Antibody Fv variants against a CbtA family toxin

The target is a TA system toxin of the CbtA family: MKNDPVNPVPSGPASVDETDAWQRLLSCLLEQHFGLKLADTPFTDREVIREYIEAGIPLTDAVNFMVDRLGLVRISGTPYHWQEQTSYISAMDILEAMRAMDM

The starting Fv, numbered sequentially along its heavy and light chains, is: VH: EVQLVESGGGLVQPGGSLRLSCAASGFNISSYTIHWVRQAPGKGLEWVAYINPKRDTKSYADSVKGRFTISADTSKNTAYLQMNSLRAEDTAVYYCAREIKFPFGPNILFYWGQGTLVTVSS VL: DIQMTQSPSSLSASVGDRVTITCRASQSESYSFAWYQQKPGKAPKLLIYSASYLKSGVPSRFSGSRSGTDFTLTISSLQPEDFATYYCQQDNNRRYTFGQGTKVEIK

Structure prediction before any mutation:
């Protein structure tokens, strides 16, 4: 079984595979934690995603900026821990989403 | 790779004119907002102007309105700052900088050129 | 108009010290706030955007925070390479303003 990348990608512009993975993961996080569909965001535009990747803006920052700008509140928080909960997405939330998507 | 290279700086007499160029590579200037920011010797940063070529919008700091004109030539992938009626206080290093596309977000200057020196002196 | 008051204008500190630089916006409506580092003879480099987001590649000893109209840059353990001038910047309704700068000198 051949598992190497179709084309080696140097340290340069983001590949289609990178932008697809980023977009799928973003969609998962937005729906799971905020009930927000990707289709209702500017991140349907793959050029926006490529800009983020190439500028070195991590997925956590991309989501957390939306949390700040749009006032997003998690839909899945527990009521007894509101003081300790944050709407911000952590690296652990990313890893959980990746596992759920078998990435 | 995103790069911005300023040119056109030099020595000019008060009342004179100078045109600065900001040559862009690694992206199409037509799709991004380009800024000019200046720094007088030993002083802080001062925003000067921006152009958004896609929306054909421009903005200027009050200190340069009526004297400076920002423009872009998308066929040459270059932004310009035409500086007229120059004064001693316009002496500065002039940087060009580019925003990123940042949905819902602020206008953040992620990419900067190295700057070009303009000296206005008799 | 929005005014940015940056303090202190300069400071001296030892390697390992915690350093704090503050910018105050004159109005609470600033939505965009960044911190830049500039070394002599070089273009400014972005450190922090949207008040608290660390740009990729910036050491984790740098952090930013906001409390109302007060914006703070903190260096938790100052290093020799942190000798530079730091500028805050805001963009409020397309009004772009930099603070006057804070020069950080290593003792």
């Amino acid at each position: 079984m051949k598992n190497d990348p179709v084309n080696p990608v140097p340290s340069g512009p983001a590949s289609v595979d990178e932008t697809d993975a980023w977009q799928r993961l973003l969609s998962c996080l937005l729906e799971q934690h905020f009930g927000l569909k990707l289709a209702d965001t500017p991140f349907t535009d793959r050029e926006v995603i490529r800009e983020y990747i190439e500028a070195g803006i991590p997925l956590t920052d991309a989501v957390n900026f939306m949390v700040d700008r749009l006032g997003l509140v998690r839909i899945s928080g527990t009521p007894y821990h509101w003081q300790e909960q944050t709407s911000y997405i952590s690296a652990m939330d990313i890893l959980e989403a990746m596992r759920a998507m078998d990435m | 790779e995103v790069q911005l290279v300023e040119s056109g700086g030099g020595l000019v007499q008060p009342g004179g004119s100078l045109r600065l160029s900001c040559a862009a590579s690694g992206f199409n200037i037509s799709s991004y907002t380009i800024h000019w920011v200046r720094q007088a010797p030993g002083k802080g940063l001062e925003w000067v102007a921006y152009i958004n070529p896609k929306r054909d919008t421009k903005s200027y700091a009050d200190s340069v309105k009526g004297r400076f004109t920002i423009s872009a030539d998308t066929s040459k992938n270059t932004a310009y700052l035409q500086m007229n009626s120059l004064r001693a206080e316009d002496t500065a290093v002039y940087y060009c900088a580019r925003e990123i596309k940042f949905p819902f977000g602020p206008n953040i200057l992620f990419y900067w050129g190295q700057g070009t020196l303009v000296t206005v002196s008799s | 108009d929005i005014q940015m008051t940056q303090s202190p204008s300069s400071l001296s500190a030892s390697v390992g010290d915690r350093v704090t630089i503050t910018c105050r916006a004159s109005q609470s409506e600033s939505y965009s706030f960044a911190w830049y580092q500039q070394k002599p003879g070089k273009a400014p480099k972005l450190l922090i955007y949207s008040a608290s987001y660390l740009k990729s590649g910036v050491p984790s000893r740098f952090s930013g925070s906001r409390s109302g109209t007060d914006f703070t840059l903190t260096i938790s353990s100052l290093q020799p390479e942190d000798f530079a001038t730091y500028y805050c910047q805001q963009d409020n309704n397309r009004r772009y303003t930099f603070g006057q700068g804070t020069k950080v000198e290593i003792k």

All structures and binding effects here come from computation, not from measurement.

The first variant changes heavy G to T at position 105, heavy P to I at position 106 and light Y to Q at position 53. Heavy G105 grazes target F65, the other two pack against it, and light Y53 also hydrogen-bonds to target D68. When you put these mutations into the binder, predicted affinity falls sharply. No reliable pose emerges to explain why, and the starting design remains the baseline.

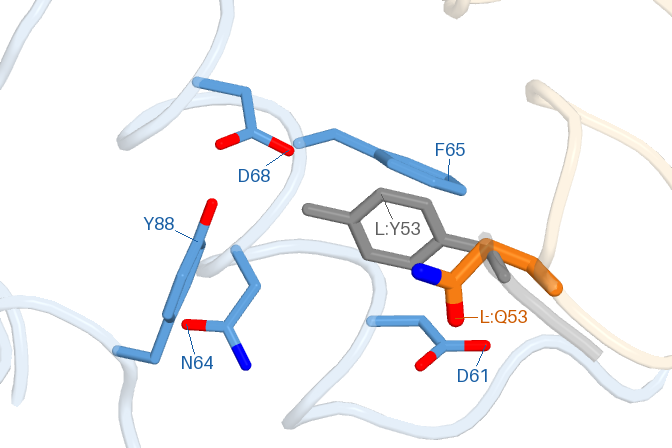
Light Y to Q at position 53 near target F65 and D68, with the old side chain gray, the new one orange and target residues blue. In every panel, a dashed line is a polar contact in that particular model; the discussion ignores those that don't recur across predictions.

The next variant changes heavy K to L at position 101, F to I at 102 and F to D at 104. Heavy K101 brushes target E51 and Y52, heavy F102 meets target Y52 and F65, and heavy F104 rests on target P42, M66, R69 and L70. Predicted binding gets worse. The pose is uncertain, but aspartate plausibly suits that largely nonpolar patch poorly.

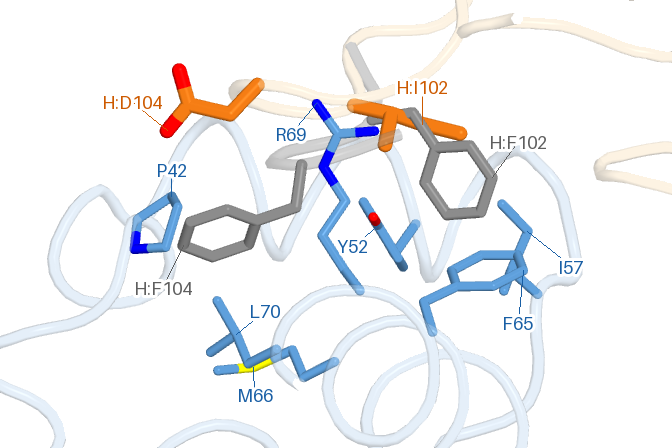
Heavy F to D at position 104 and F to I at 102, near target Y52, F65 and M66.

Heavy Y to F at position 32, R to I at 98 and F to R at 102 replace, respectively, a hydrogen bond to target E51, a salt bridge to it, and packing on target Y52 and F65. Binding-wise, this variant is predicted to be severely impaired. No dependable pose results, though removing both polar partners of target E51 is a possible cause.

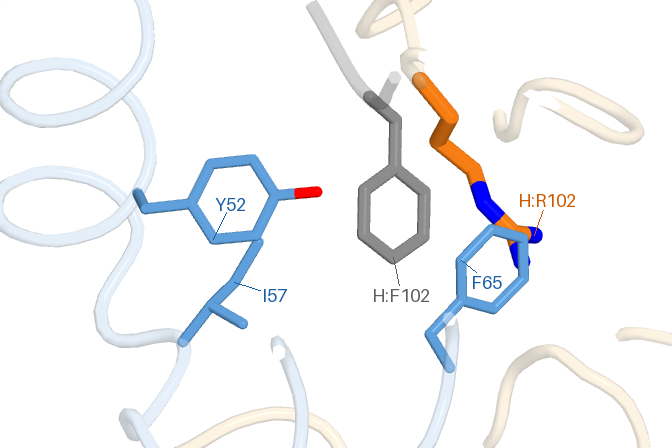
Heavy F to R at position 102, overlaid on the baseline pose beside target Y52, I57 and F65.

Light Y to F at position 31, Y to P at 49 and Y to L at 53 remove three tyrosines. The first skims target R69, the second hydrogen-bonds to target D61, and the third contacts target F65 and D68. The binder bearing them is modelled to engage about as tightly as the baseline, which stays. Light F31 still skims target R69, light P49 meets target I57, and light L53 has no stable contact. Gains elsewhere, including a hydrogen bond from heavy Y111 to target E54, may compensate.

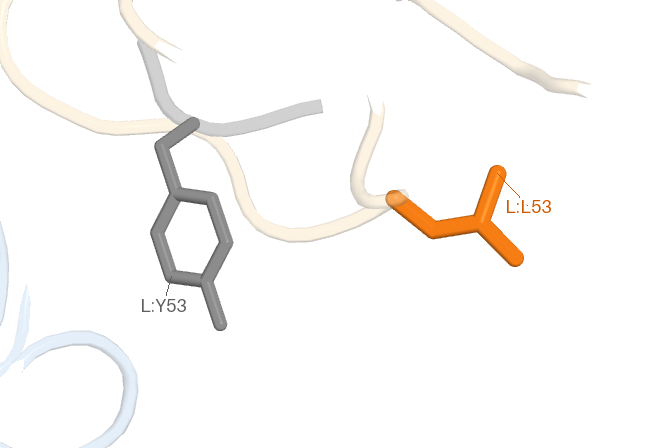
Light Y to L at position 53, with the old binder overlaid on the new pose.

Heavy P to G at position 103 and F to L at 104 come with light S to R at position 50. Heavy P103 lies against target P42, V48 and Y52, heavy F104 covers the patch around target M66, and light S50 touches target F65. For this binder, predicted association is disfavored relative to the baseline. Without a trustworthy pose, lost packing by CDR-H3 is only a guess.

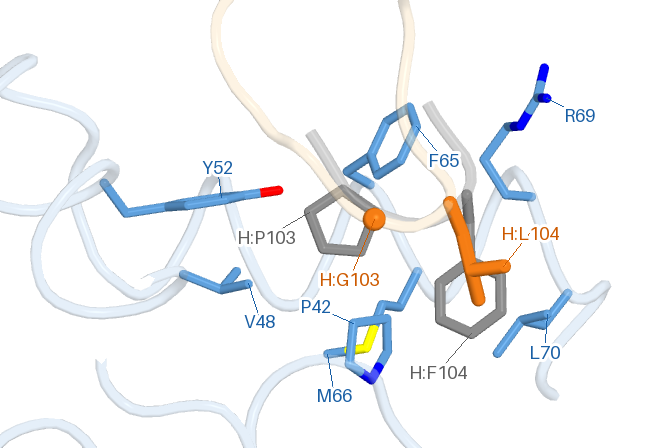
Heavy F to L at position 104 and P to G at 103, near target P42, Y52 and M66.

Heavy F to L at position 104 returns with heavy P to D at 106, altering the residues on the target M66 patch and on target F65. Set against the baseline, this variant is a roughly equivalent binder in the prediction, and is not kept. Heavy L104 packs against target F65, M66 and R69, while heavy D106 forms a salt bridge with that arginine. The charge pair may offset the leucine's shorter reach.

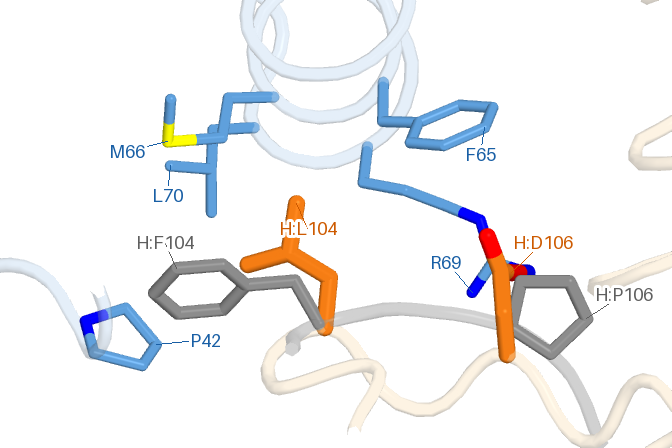
Heavy F to L at position 104 and P to D at 106, near target F65, M66 and R69.

Heavy I to L at position 100 and G to D at 105 join light Y to F at position 53. Heavy I100 leans on target E51, heavy G105 grazes target F65, and light Y53 contacts target F65 and D68. When you put these in, computed affinity falls. The complex cannot be modelled with confidence, so the cause stays open.

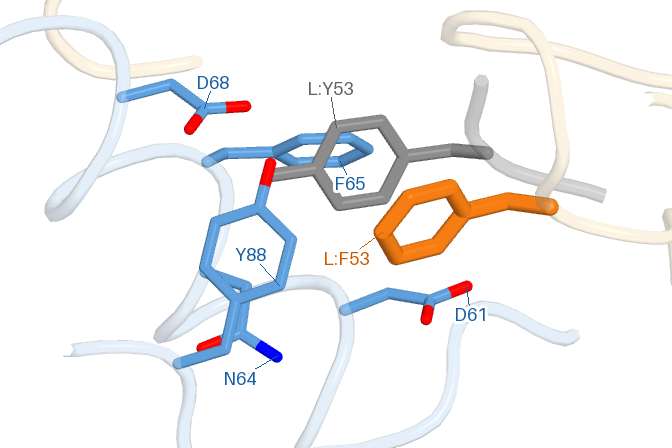
Light Y to F at position 53, near target F65 and D68.

Heavy Y to H at position 32 is paired with light S to R at position 52. The tyrosine packs against and hydrogen-bonds to target E51, while the serine has no lasting contact. When it comes to this pair, predicted binding gets better, and the variant becomes the baseline. Light R52 forms a salt bridge with target D68 and lies against target Y88, whereas heavy H32 only brushes target E51. Heavy I100 also gains target Y52 and I57. The new charge pair is the likelier contributor, though neither mutation is tested alone.

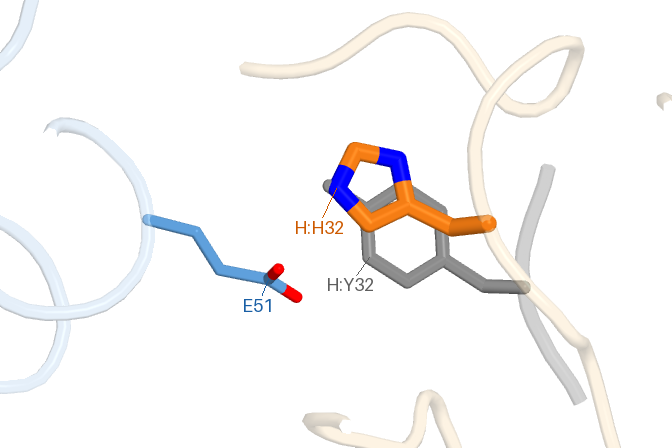
Heavy Y to H at position 32, beside target E51.

Next come heavy F to I at position 102, heavy I to V at 108 and light E to V at 29. Only heavy F102 has a steady contact, now with target F65. Binding-wise, the variant is predicted to be improved, and all three mutations carry forward. The pose shifts: heavy I102 meets target E51 and Y52, and the heavy P103 backbone hydrogen-bonds to that tyrosine. Neither valine makes a stable contact. The smaller residue at heavy 102 may let the loop settle better, or removing a glutamate may suit this acidic target.

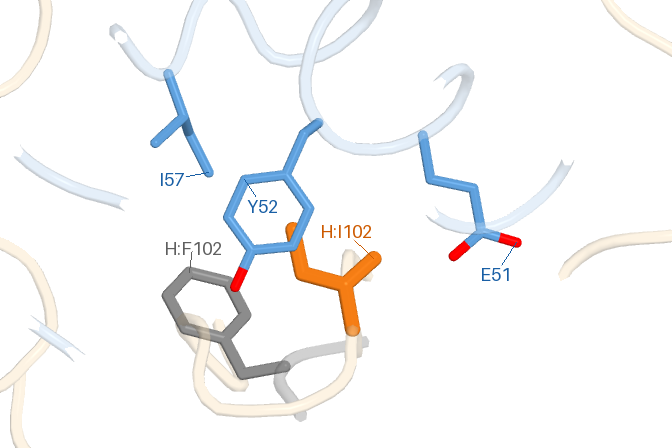
Heavy F to I at position 102 near target E51, Y52 and I57, with the old binder overlaid on the new pose.

Heavy I to M at position 34 and P to G at 106 accompany light S to D at position 32. Heavy I34 has no regular contact, heavy P106 rests on target I57 and F65, and light S32 just reaches target R69. The binder bearing these is predicted to engage more tightly than the baseline, and replaces it. In a shifted pose, light D32 forms a salt bridge with target R69 and heavy H32 hydrogen-bonds to target E51, while heavy I102 leaves target E51 and Y52. Heavy M34 and G106 have no steady partners. The salt bridge probably helps, perhaps with glycine letting the loop adjust.

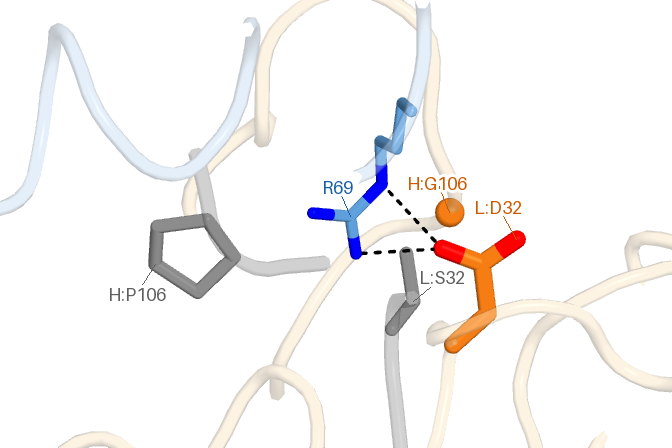
Heavy P to G at position 106 and light S to D at 32 near target R69, with the old binder overlaid on the new pose.

Heavy F to L at position 104 is now combined with light Y to S at position 31 and L to G at 54. Heavy F104 covers target P42, M66, R69 and L70, light Y31 lies along target D68 and R69, and light L54 grazes target D61. For this binder, modelled association is strongly disfavored relative to the baseline. Heavy L104 keeps target R69 and L70 but loses P42 and M66, and light S31 hardly reaches target R69. Since this leucine is tolerated in an earlier variant, the cost may lie in losing both aromatic rings without a new salt bridge in return.

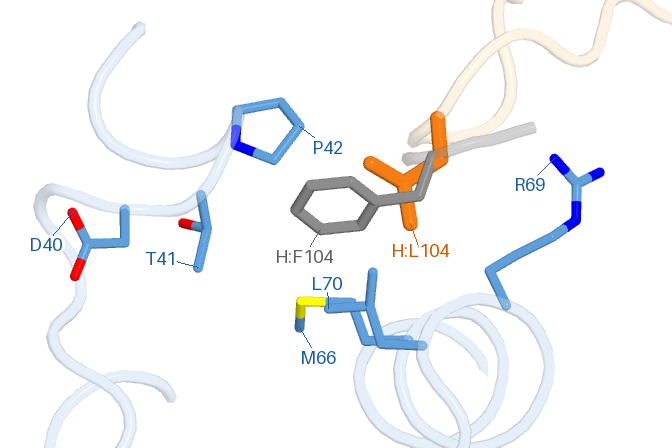
Heavy F to L at position 104, near target P42, M66, R69 and L70.

Heavy E to I at position 99 and F to W at 104 come with light Y to F at position 53. Heavy E99 skims target E51, and heavy F104 occupies its usual patch. Light Y53 packs against target D61, N64 and F65, hydrogen-bonding to target D68 and the N64 backbone. Set against the baseline, the variant is computed to be a comparable binder, and is not adopted. Heavy I99 still skims target E51, heavy W104 adds target T41, and light F53 keeps the packing without the hydrogen bonds. Aromatic rings may be what matters most here, or gains and losses may cancel.

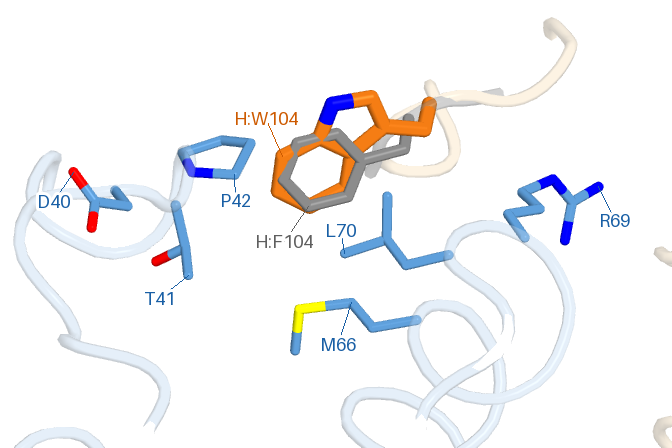
Heavy F to W at position 104, near target T41, P42, M66 and L70.

Heavy N to S at position 107 and light D to Y at position 91 alter residues with no steady target contact. When you put them into the binder, predicted affinity rises, and this variant becomes the baseline. Neither new residue holds the target either, and the only gain is heavy Y111 against target A55. The contacts do not really explain the result; an indirect effect on loop shape is possible.

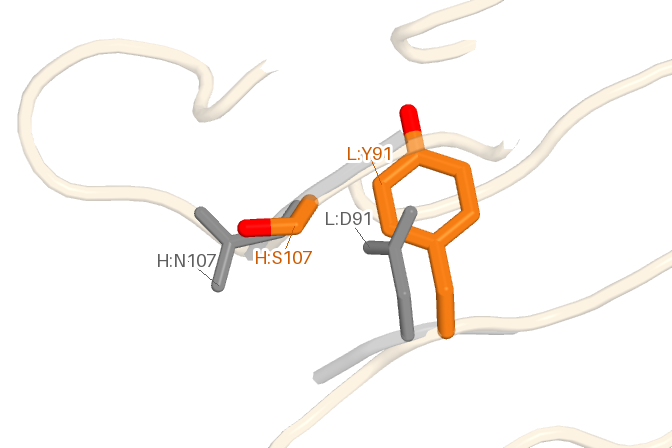
Light D to Y at position 91 and heavy N to S at 107, with no target residue close enough to draw.

Light A to V at position 51 and R to H at 52 both fall in CDR-L2. The alanine has no stable contact, while the arginine pairs with target D68 and both packs against and hydrogen-bonds to target Y88. Predicted binding stays about where it was, and the baseline stands. Light V51 finds no partner, and light H52 hydrogen-bonds to target D68 but gives up Y88. A polar link to that aspartate may be enough.

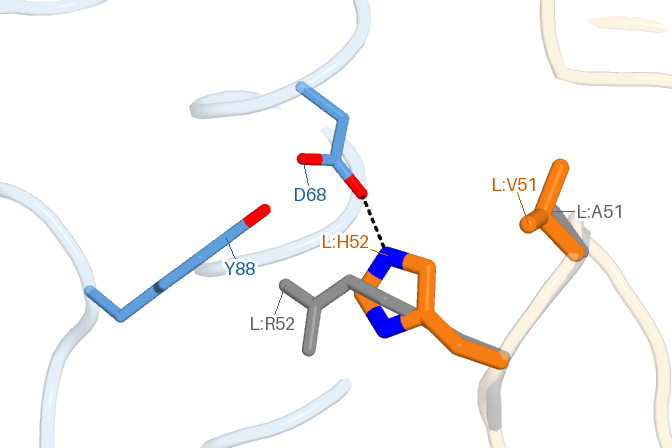
Light R to H at position 52 and A to V at 51, near target D68 and Y88.

Light Y to V at position 49 and S to I at 50 replace two residues that press on target F65. Binding-wise, this variant is predicted to be greatly impaired. The pose is different, with light V49 only grazing target A55 and light I50 against target I57 and F65. Branched isoleucine may not fit where serine does, which would displace the binder; the tyrosine is replaced earlier without net loss.

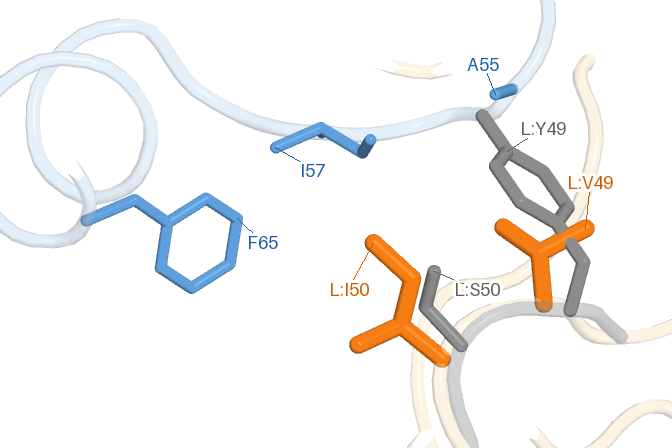
Light S to I at position 50 and Y to V at 49 near target A55, I57 and F65, with the old binder overlaid on the new pose.

Light D to Y at position 32, R to F at 52 and Y to N at 53 replace the salt-bridge partners of target R69 and D68 and the ring lying on target D61, N64 and F65. The binder bearing them is expected to engage far less tightly than the baseline. Light Y32 hydrogen-bonds to target R69, light F52 loses steady contact, and light N53 holds only target D61. Losing both salt bridges along with the ring's packing is the likely reason.

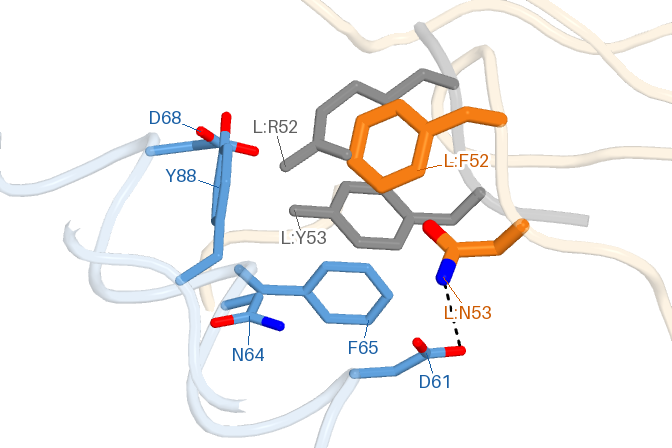
Light Y to N at position 53 and R to F at 52, near target D61, F65, D68 and Y88.

Heavy P to N at position 103 and G to L at 106 alter CDR-H3. The proline nestles among target P42, F43, Y52, F65 and M66, and the glycine brushes target R69. For this binder, predicted association is disfavored relative to the baseline. Heavy N103 merely skims target P42, heavy L106 has no lasting contact, and the heavy K101 backbone loses its hydrogen bond to target Y52. A polar amide probably suits this hydrophobic pocket poorly, though leucine may also restrict the loop.

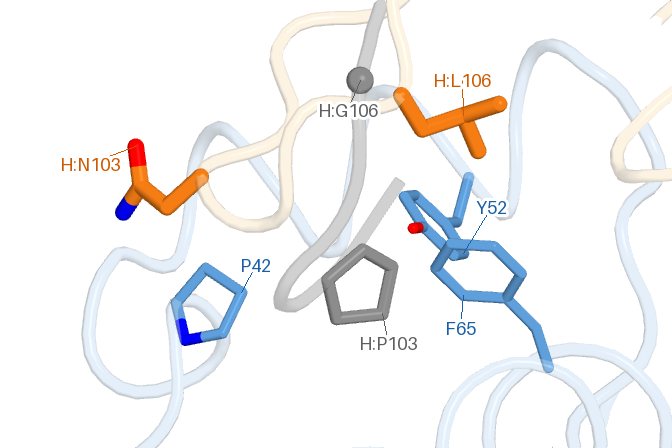
Heavy P to N at position 103 and G to L at 106 near target P42, Y52 and F65, with the old binder overlaid on the new pose.

Heavy P to A at position 103 changes the same pocket residue, and light Y to M at position 49 replaces a ring on target F65. Set against the baseline, the variant is predicted to be a roughly equivalent binder, and is not kept. Heavy A103 touches target F43 and hydrogen-bonds through its backbone to target Y52, while light M49 spans target I57 and F65. A small nonpolar residue seems acceptable in the pocket, possibly helped by the methionine's packing.

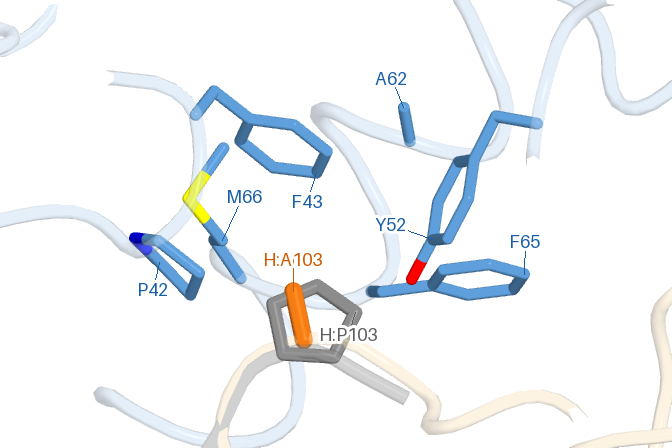
Heavy P to A at position 103, near target P42, F43, Y52 and F65.

The best design, predicted to bind far better than the start, carries heavy H32, M34, I102, G106, S107 and V108 with light V29, D32, R52 and Y91: VH: EVQLVESGGGLVQPGGSLRLSCAASGFNISSHTMHWVRQAPGKGLEWVAYINPKRDTKSYADSVKGRFTISADTSKNTAYLQMNSLRAEDTAVYYCAREIKIPFGGSVLFYWGQGTLVTVSS VL: DIQMTQSPSSLSASVGDRVTITCRASQSVSYDFAWYQQKPGKAPKLLIYSARYLKSGVPSRFSGSRSGTDFTLTISSLQPEDFATYYCQQYNNRRYTFGQGTKVEIK

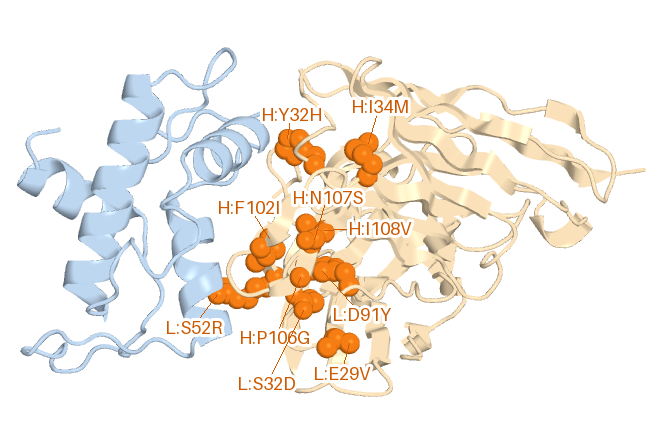
The whole final complex, with the target pale blue, the binder pale orange and side chains that differ from the start as orange spheres.

The predictions favor a nonpolar center flanked by complementary charges. At the center, they favor proline, or perhaps alanine, at heavy 103 in the pocket lined by target F43, Y52 and F65, and an aromatic residue at heavy 104 over target P42, M66 and L70. Heavy I100, I102 and F110 extend this packing. Around target F65, the preferred arrangement is a nonpolar or aromatic residue at light 49, a small one at light 50 and a ring at light 53. At the edges, the models favor aspartate at light 32 for target R69, arginine or histidine at light 52 for target D68, and heavy R98 for target E51 and E54, supported by a hydrogen-bond donor at heavy 32.

They disfavor variants that put polar or charged side chains at heavy 102 to 104, add bulk at light 50, strip the rings from heavy 104 and light 31 together, or remove several partners of the target's charged residues at once. Because every variant combines mutations, these preferences for single positions remain inferences.